# A helical minibinder against a phage replisome organizer domain

The starting design is a helical minibinder that lays its second and third helices against the target, a bacterial protein containing a phage replisome organizer N-terminal domain.

Target: MKLKTTMFDDEKIKLIQSMPEADAILVIWIRLLVLAGKTNDEGLIYIQRNMPYTEEMLATLFSKPVNVVRLALMTLQQFNMIDLNEDGLIAIENWDKHQ

Starting binder: MKKKEFRKRFKKFFKSKAKNFKGNENFFDELEEEAEEGVEEIREETNGDKSERFELLYEMGEEVYEIVAEFLRSAAR

Predicted complex (target, then binder):
Amino acid sequence: MKLKTTMFDDEKIKLIQSMPEADAILVIWIRLLVLAGKTNDEGLIYIQRNMPYTEEMLATLFSKPVNVVRLALMTLQQFNMIDLNEDGLIAIENWDKHQ
Amino acid sequence: MKKKEFRKRFKKFFKSKAKNFKGNENFFDELEEEAEEGVEEIREETNGDKSERFELLYEMGEEVYEIVAEFLRSAAR
């Protein structure tokens, strides 16, 4: 049985845990993982080709205020858990990373 | 705690669905439902203990990540 502690290092965990919306950030991360699976395109997250999710779309889908979604995306990007391009396309980082 | 129950639950879910990875259009809808139920159970079980809730949410995220990654690797073949 393996522990996946390398996905979050201790500094990353402490920083996220200290945030006022720490739980919501993790819930949003979990929801994004499921969306990446639904997209079935190597960790990319979009509605249709050339139609990335907007922050407002994600807020509606996740039943969260848009400011919370925006915070979560920025936080997850800062900690290299997702990637965002200039068009708002979301990708899950390190999708096939091995230990 | 409930960490062992979450690990068993998601392993059981994954094992029961592994037979039908290819062509199972409902797999991720069902995973979404299981994840939502897990979040609500974590909220109930931690009773406002924010440190414990964070740890359990993190563990759940790791399990969901592994499930999704394994499914996509399997489907890519």

Binder helix 2 presents acidic side chains to target Arg31 and Lys38. Helix 3 runs from a largely hydrophobic patch around target Ile13 and Leu26 to the loop carrying target Trp95. All structures here, and every gain, loss or lack of change, are computed estimates rather than measurements.

Each candidate is compared with the parent sequence, the best design up to that point. Mutations are always in the binder.

## Along the two contact helices

What happens with Glu32Phe + Leu72Lys? Glu32 forms salt bridges with target Arg31 and Lys38 and touches Val34, while Leu72 rests against target Asn40 and Trp95.

The predicted effect is negative. Phe32 lies against target Arg31 and Val34 but cannot pair with a charge, and Lys72 only grazes the loops. Lost electrostatic attraction may contribute, though the two mutations cannot be separated.

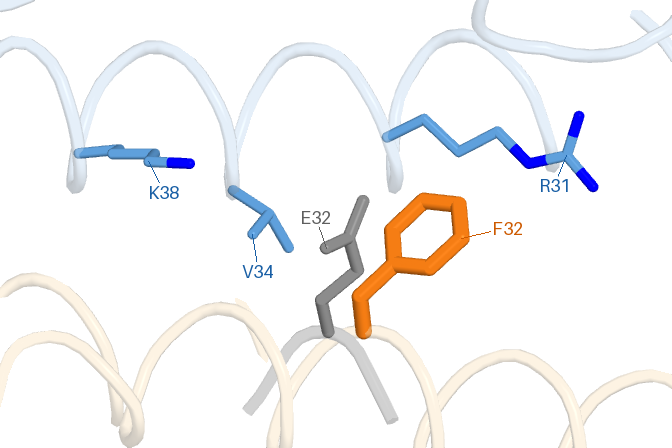
Glu32Phe beside target Arg31, Val34 and Lys38, with the old side chain gray, the new one orange and target residues blue. Here and below, any dashes link polar atoms that lie close in one sampled model; the text follows the consensus of the predictions, so the two can differ.

How does Ser51Phe + Leu57Phe fare? Ser51 hydrogen-bonds to target Gln17, and Leu57 sits against target Asp23, Leu26 and Val27.

The pair is predicted to diminish binding. Phe51 touches Gln17 without the hydrogen bond, Phe57 reaches the same partners as leucine, and binder Tyr65 loses target Met7. The extra bulk apparently buys nothing.

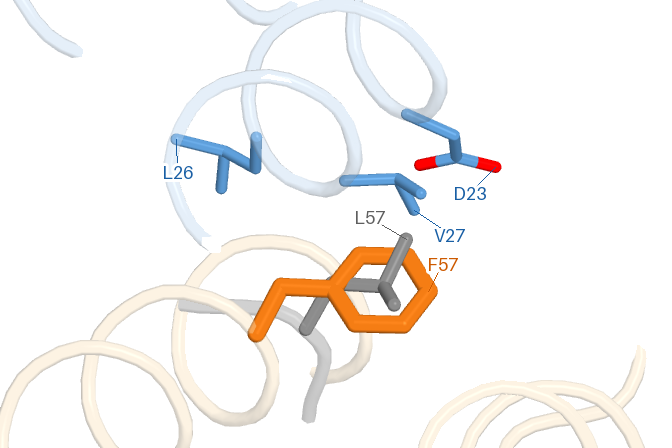
Leu57Phe with target Asp23, Leu26 and Val27.

What about Val68Glu + Leu72Asn + Arg73Asn? Val68 and Leu72 both contact target Trp95, and Arg73 pairs with target Asp96.

These mutations are predicted to be harmless, and the parent sequence stays. Glu68 still meets Trp95, Asn72 brushes it, and Asn73 has no lasting partner. This end of helix 3 seems to tolerate polar residues.

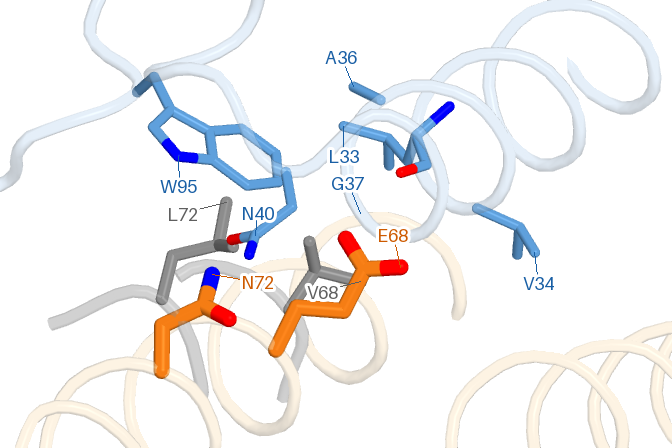
Val68Glu and Leu72Asn near target Leu33, Gly37, Asn40 and Trp95.

Does Leu31Val + Arg73Leu make a difference? Leu31 touches target Val34, and Arg73 again starts from its salt bridge with target Asp96.

The predicted effect is neutral, so neither mutation is kept. The shorter Val31 lets go of the target, while Leu73 settles against target Trp95 and Gln99. Either the original contacts matter little here, or the new ones offset their loss.

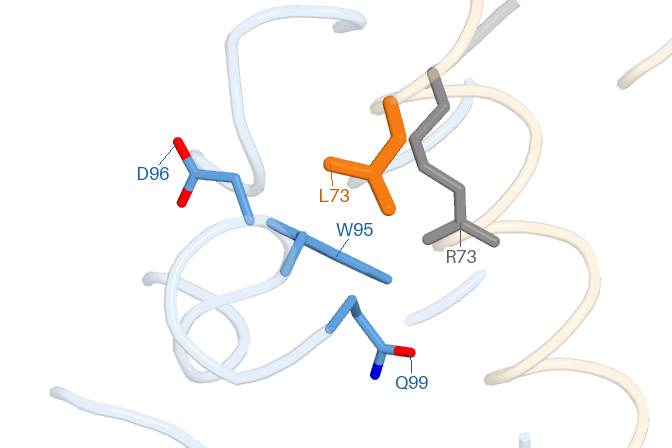
Arg73Leu with target Trp95, Asp96 and Gln99.

## Around target Asp23 and Val27

What follows from Asn24Ile + Arg43Phe? Asn24 has no regular partner, and Arg43 lies close to another positive charge, target Lys64.

This candidate is predicted to boost binding and becomes the parent sequence. Ile24 reaches target Asn40, and Phe43 lies against target Asp23 and Val27, while binder Val39 loses Val27. Exchanging a repulsive charge for a ring that covers nonpolar surface is a plausible reason, although Ile24 may share the credit.

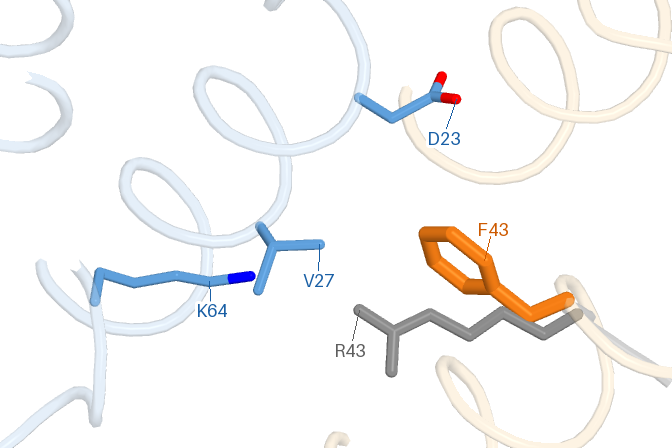
Arg43Phe among target Asp23, Val27 and Lys64.

How does the interface respond to Glu32Lys + Ser51Pro + Phe54Lys? Glu32 pairs with target Lys38, Ser51 bonds to target Gln17, and Phe54 nestles among target Ile13, Ile16, Gln17, Ala22 and Leu26.

The predicted effect is strongly negative, and no reliable complex emerges. Each mutation is a possible cause: Lys32 faces a like charge, proline lacks serine's hydroxyl, and Lys54 brings a charge to a hydrophobic patch.

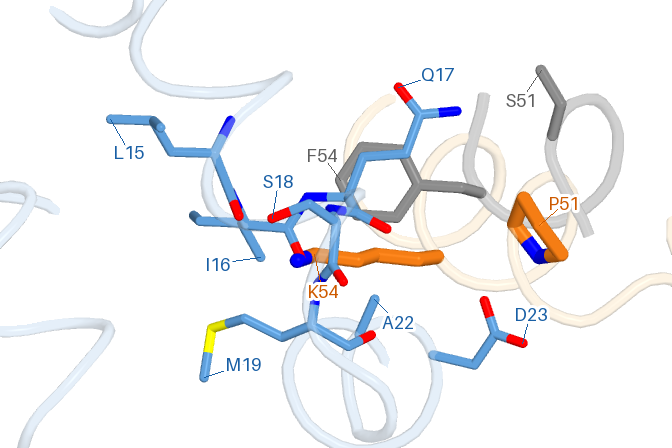
Phe54Lys and Ser51Pro, overlaid on the parent's pose, near target Ile16, Gln17 and Ala22.

What comes of Arg7Ser + Asp29Asn + Phe43Leu? Arg7 touches the like-charged target Lys2, Asp29 pairs with target Lys38, and Phe43 covers target Asp23 and Val27.

The combination is predicted to be very harmful. The binder shifts, none of the new side chains holds a contact, and binder Phe54 and Tyr58 lose target Ala22 and Ile13, respectively. Giving up a salt bridge and a ring at opposite ends of helix 2 may loosen the whole arrangement.

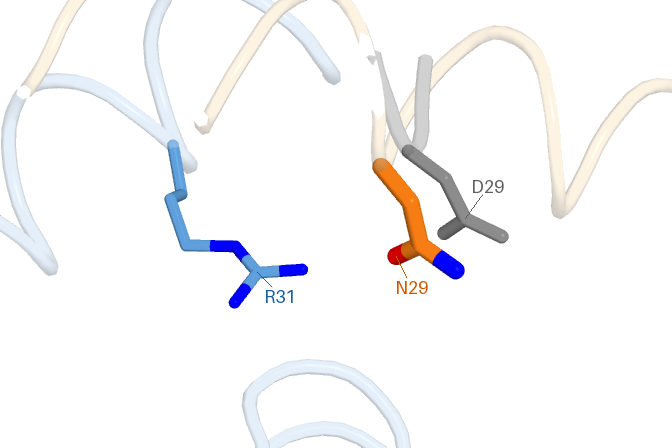
Asp29Asn near target Arg31, with the earlier binder superimposed on the new pose.

## The Lys38 flank and neighboring surfaces

Where does Lys4Gly + Phe28Leu + Leu57Lys lead? Lys4 makes no consistent contact, Phe28 lies over target Gly37 and Lys38, and Leu57 meets target Asp23, Leu26 and Val27.

It is predicted to diminish binding sharply, leaving the binder's placement uncertain. Lys57 could suit Asp23 but is a poor match for Leu26 and Val27. Losing the ring at 28, or putting flexible glycine into helix 1, might also contribute.

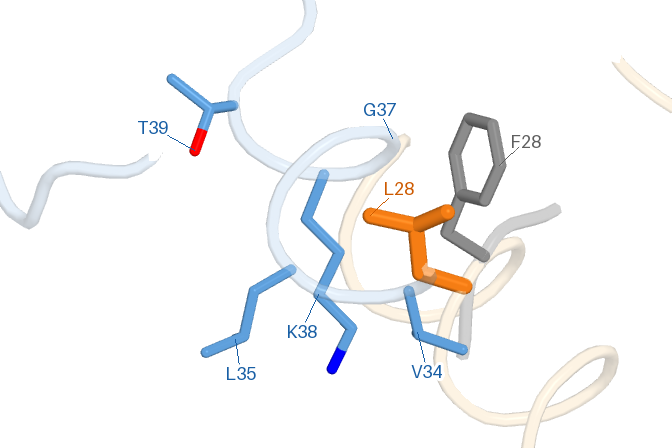
Phe28Leu, modelled on the parent's pose, beside target Val34, Gly37 and Lys38.

And Phe28Ile + Ala69Ile? Phe28 covers target Gly37 and Lys38, whereas Ala69 has no settled partner.

Here the predicted effect is heavily negative, with no dependable binding arrangement. Glycine leaves a flat stretch of target helix exposed, which a ring may cover better than a branched side chain. This pair alone cannot assign the blame.

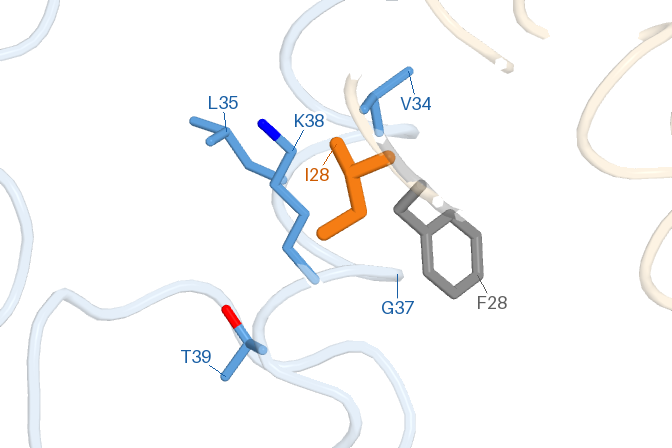
Phe28Ile, placed on the parent's pose, with target Val34, Gly37 and Lys38.

What should we expect of Arg7Gln + Ser51Asn + Glu66Arg? Arg7 sits by target Lys2, Ser51 bonds to target Gln17, and Glu66 has no stable contact in this parent.

The set is predicted to be harmless, and is not adopted. Gln7 and Arg66 stay clear of the target, and Asn51 only skims Gln17. The serine's hydrogen bond therefore seems dispensable, at least when another small polar residue takes its place.

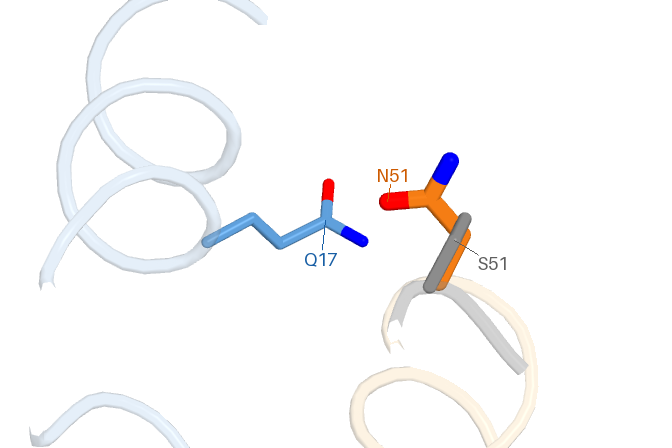
Ser51Asn next to target Gln17.

How about Glu36Asp + Met60Gln + Glu66Ala? Glu36 forms a salt bridge with target Arg31, Met60 leans on target Ile30, and Glu66 is unpaired.

The result is predicted to be severely harmful, and the complex cannot be modelled with confidence. Aspartate keeps the charge but may fall short of Arg31, while glutamine offers Ile30 a polar amide in place of a hydrophobic tip.

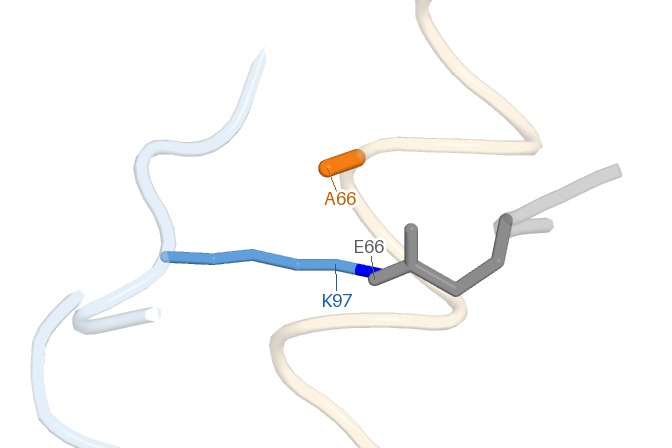
Glu66Ala, superimposed on the parent's pose, near target Lys97.

What do Glu36Arg + Arg53Ala + Ala75Gly do together? Glu36 pairs with target Arg31, Arg53 pairs with target Asp23, and Ala75 just brushes target Asn40.

They are predicted to diminish binding greatly, with no trustworthy pose. The likely trouble is electrostatic: Arg36 would turn attraction into repulsion, and Ala53 cannot form a salt bridge. Glycine may also fray the helix end.

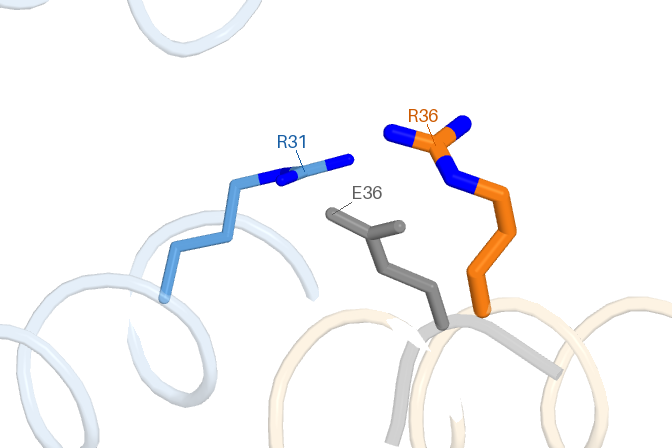
Glu36Arg, overlaid on the parent's pose, with target Arg31.

What is the effect of Phe28Ile + Ala76Asn? Phe28 rests on target Gly37 and Lys38, and Ala76 has no regular contact.

The predicted effect is strongly negative. Ile28 keeps both partners and Asn76 grazes target Glu42, but binder Asp29 and Glu32 lose their salt bridges to Lys38. Perhaps the ring helps hold that lysine where the acids can reach it.

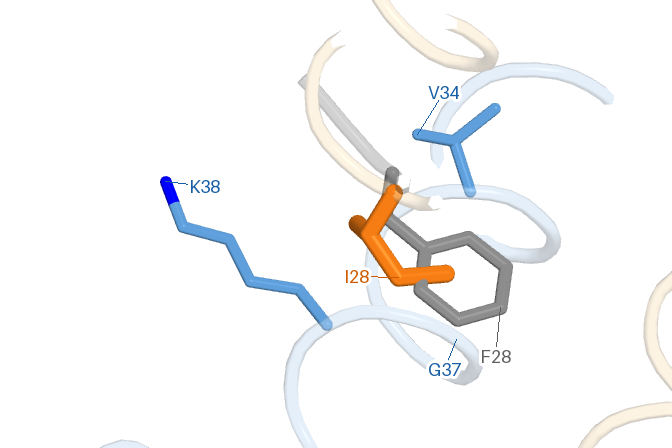
Phe28Ile against target Val34, Gly37 and Lys38.

## The aromatic contacts and the Trp95 loop

How does Lys22Glu + Tyr58Phe + Tyr65Lys compare? Lys22 is an unpartnered loop residue, and Tyr58 contacts target Phe8, Ile13 and Trp29. Tyr65 touches target Leu33, Ile92 and Trp95 and hydrogen-bonds to the Trp95 backbone.

This candidate is predicted to be harmful. Glu22 remains free, Phe58 loses Phe8, and Lys65 keeps Leu33 and Trp95 but gives up Ile92 and the hydrogen bond. Tyrosine's combination of ring and hydroxyl probably suits these sites better.

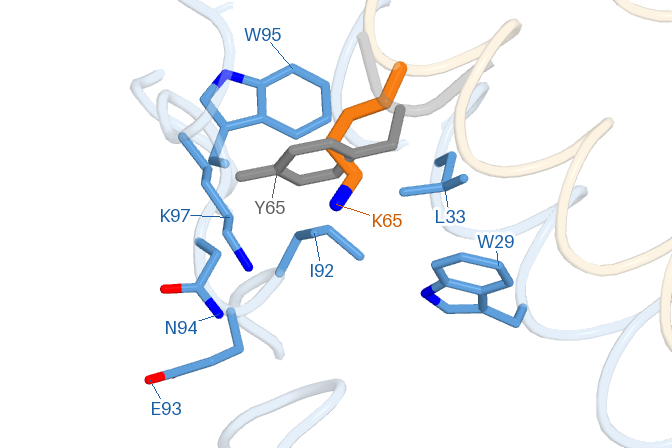
Tyr65Lys among target Leu33, Ile92, Asn94 and Trp95.

What happens under Phe43Arg + Ser51Pro + Tyr58Ala? Phe43 covers target Asp23 and Val27, Ser51 bonds to target Gln17, and Tyr58 meets target Phe8, Ile13 and Trp29.

A large negative effect is predicted, and the binder finds no convincing placement. The starting design docks with Arg43, so that reversal is unlikely to be the whole story. The gap left by Ala58, or the rigid proline, probably adds to it.

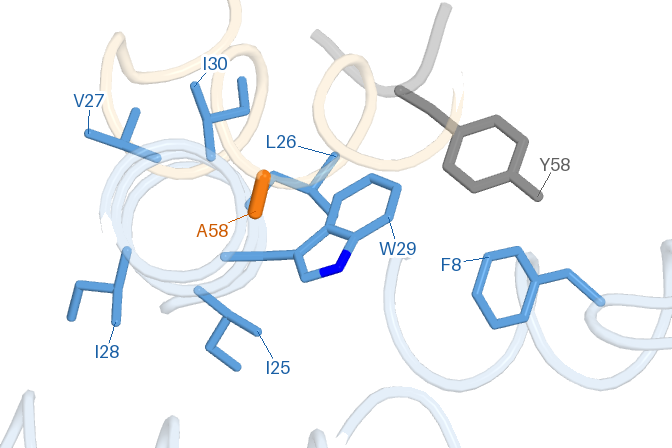
Tyr58Ala, modelled on the parent's pose, near target Phe8, Leu26 and Trp29.

What about Phe28Ile + Glu66Met? Phe28 sits over target Gly37 and Lys38, while Glu66 holds no contact.

The pair is predicted to diminish binding steeply, without a well-defined complex. Phe28Ile has now fared badly with three different companions, which points to the lost ring, although it is never tested alone.

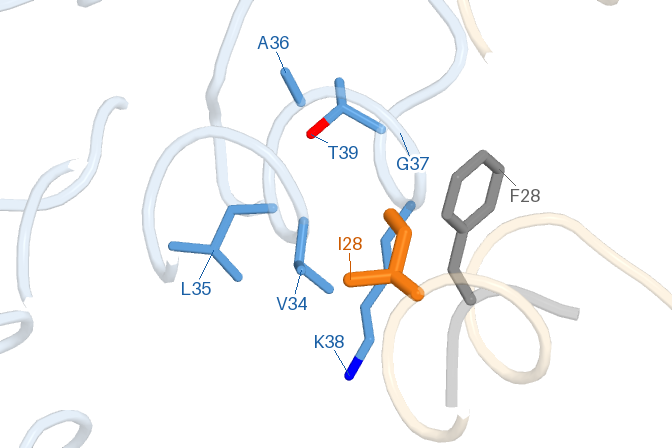
Phe28Ile, overlaid on the parent's pose, beside target Val34, Gly37 and Lys38.

How does Arg7Gln + Phe54Tyr + Glu59Gln turn out? Arg7 lies by target Lys2, Phe54 occupies the patch around target Ile16, Ala22 and Leu26, and Glu59 has no lasting partner.

It is predicted to be highly harmful, and no credible pose results. Arg7Gln appeared earlier in a neutral candidate, so suspicion falls mainly on Tyr54, whose hydroxyl may find neither room nor a partner. Gln59 cannot be excluded.

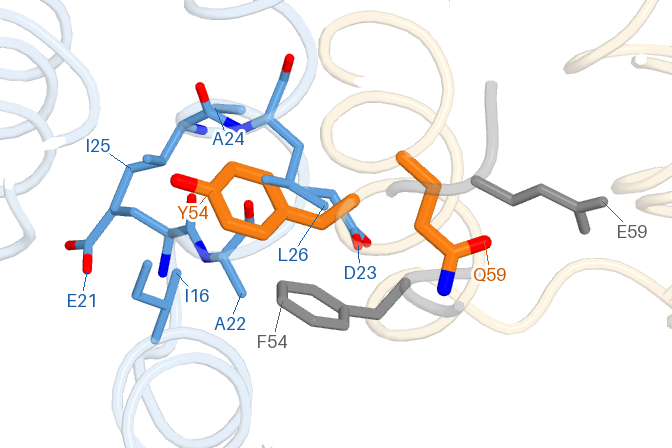
Phe54Tyr and Glu59Gln, placed on the parent's pose, near target Ile16, Ala22 and Leu26.

What does Glu62Gln + Ala69Ile + Ala75Val bring? Glu62 lightly touches target Lys4 and Trp29, Ala69 has no settled partner, and Ala75 brushes target Asn40.

The mutations are predicted to be helpful and are carried forward. Gln62 skims Trp29 and Val75 makes no regular contact, but Ile69 rests against target Trp95 and Asp96. Binder Tyr65 gains a hydrogen bond to the Asp96 backbone, Arg73 regains its salt bridge there, and Glu25 reaches target Lys38, while Ile24 loses Asn40.

Ile69 plausibly steadies this end of the interface, though it is not isolated. Its presence here also suggests that Phe28Ile drove the loss when those two were combined.

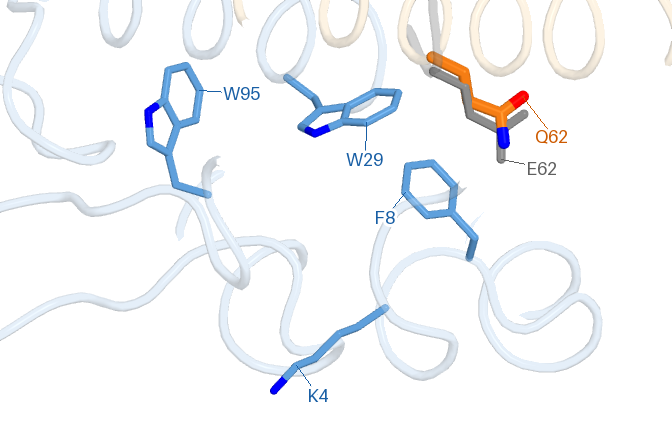
Glu62Gln with target Lys4, Phe8, Trp29 and Trp95.

## The whole interface

The best design carries Asn24Ile + Arg43Phe + Glu62Gln + Ala69Ile + Ala75Val. Its interface is modelled with confidence, and its predicted binding is far better than that of the starting design.

Final binder: MKKKEFRKRFKKFFKSKAKNFKGIENFFDELEEEAEEGVEEIFEETNGDKSERFELLYEMGQEVYEIVIEFLRSVAR

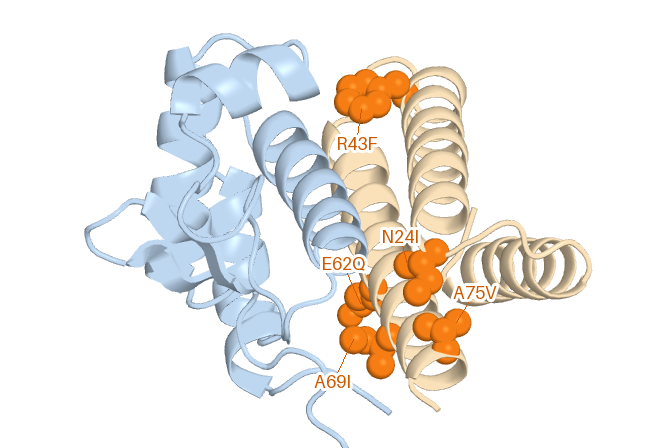
The final complex, with the target pale blue, the binder pale orange and side chains that differ from the start as orange spheres.

Because mutations always come in groups, advice on single positions is inference. The predictions favor a hydrophobic core on binder helix 3: phenylalanine at 54, leucine at 57, tyrosine at 58 and methionine at 60. Further along, they favor Tyr65 and a larger nonpolar residue such as Ile69 against the target's Trp95 loop. On helix 2, they favor phenylalanine both at 28, over target Gly37 and Lys38, and at 43, against target Val27.

Around these contacts, the preferred charges complement the target: acids at binder 25, 29, 32 and 36 for target Lys38 and Arg31, and arginine at 53 for target Asp23. Binder positions 7, 31, 66, 68, 72 and 73 appear more forgiving. The predictions argue against replacing the ring at 28, adding charged or polar groups at 54, 57 or 60, shrinking 58, putting proline at 51, or facing the target's basic residues with positive charges.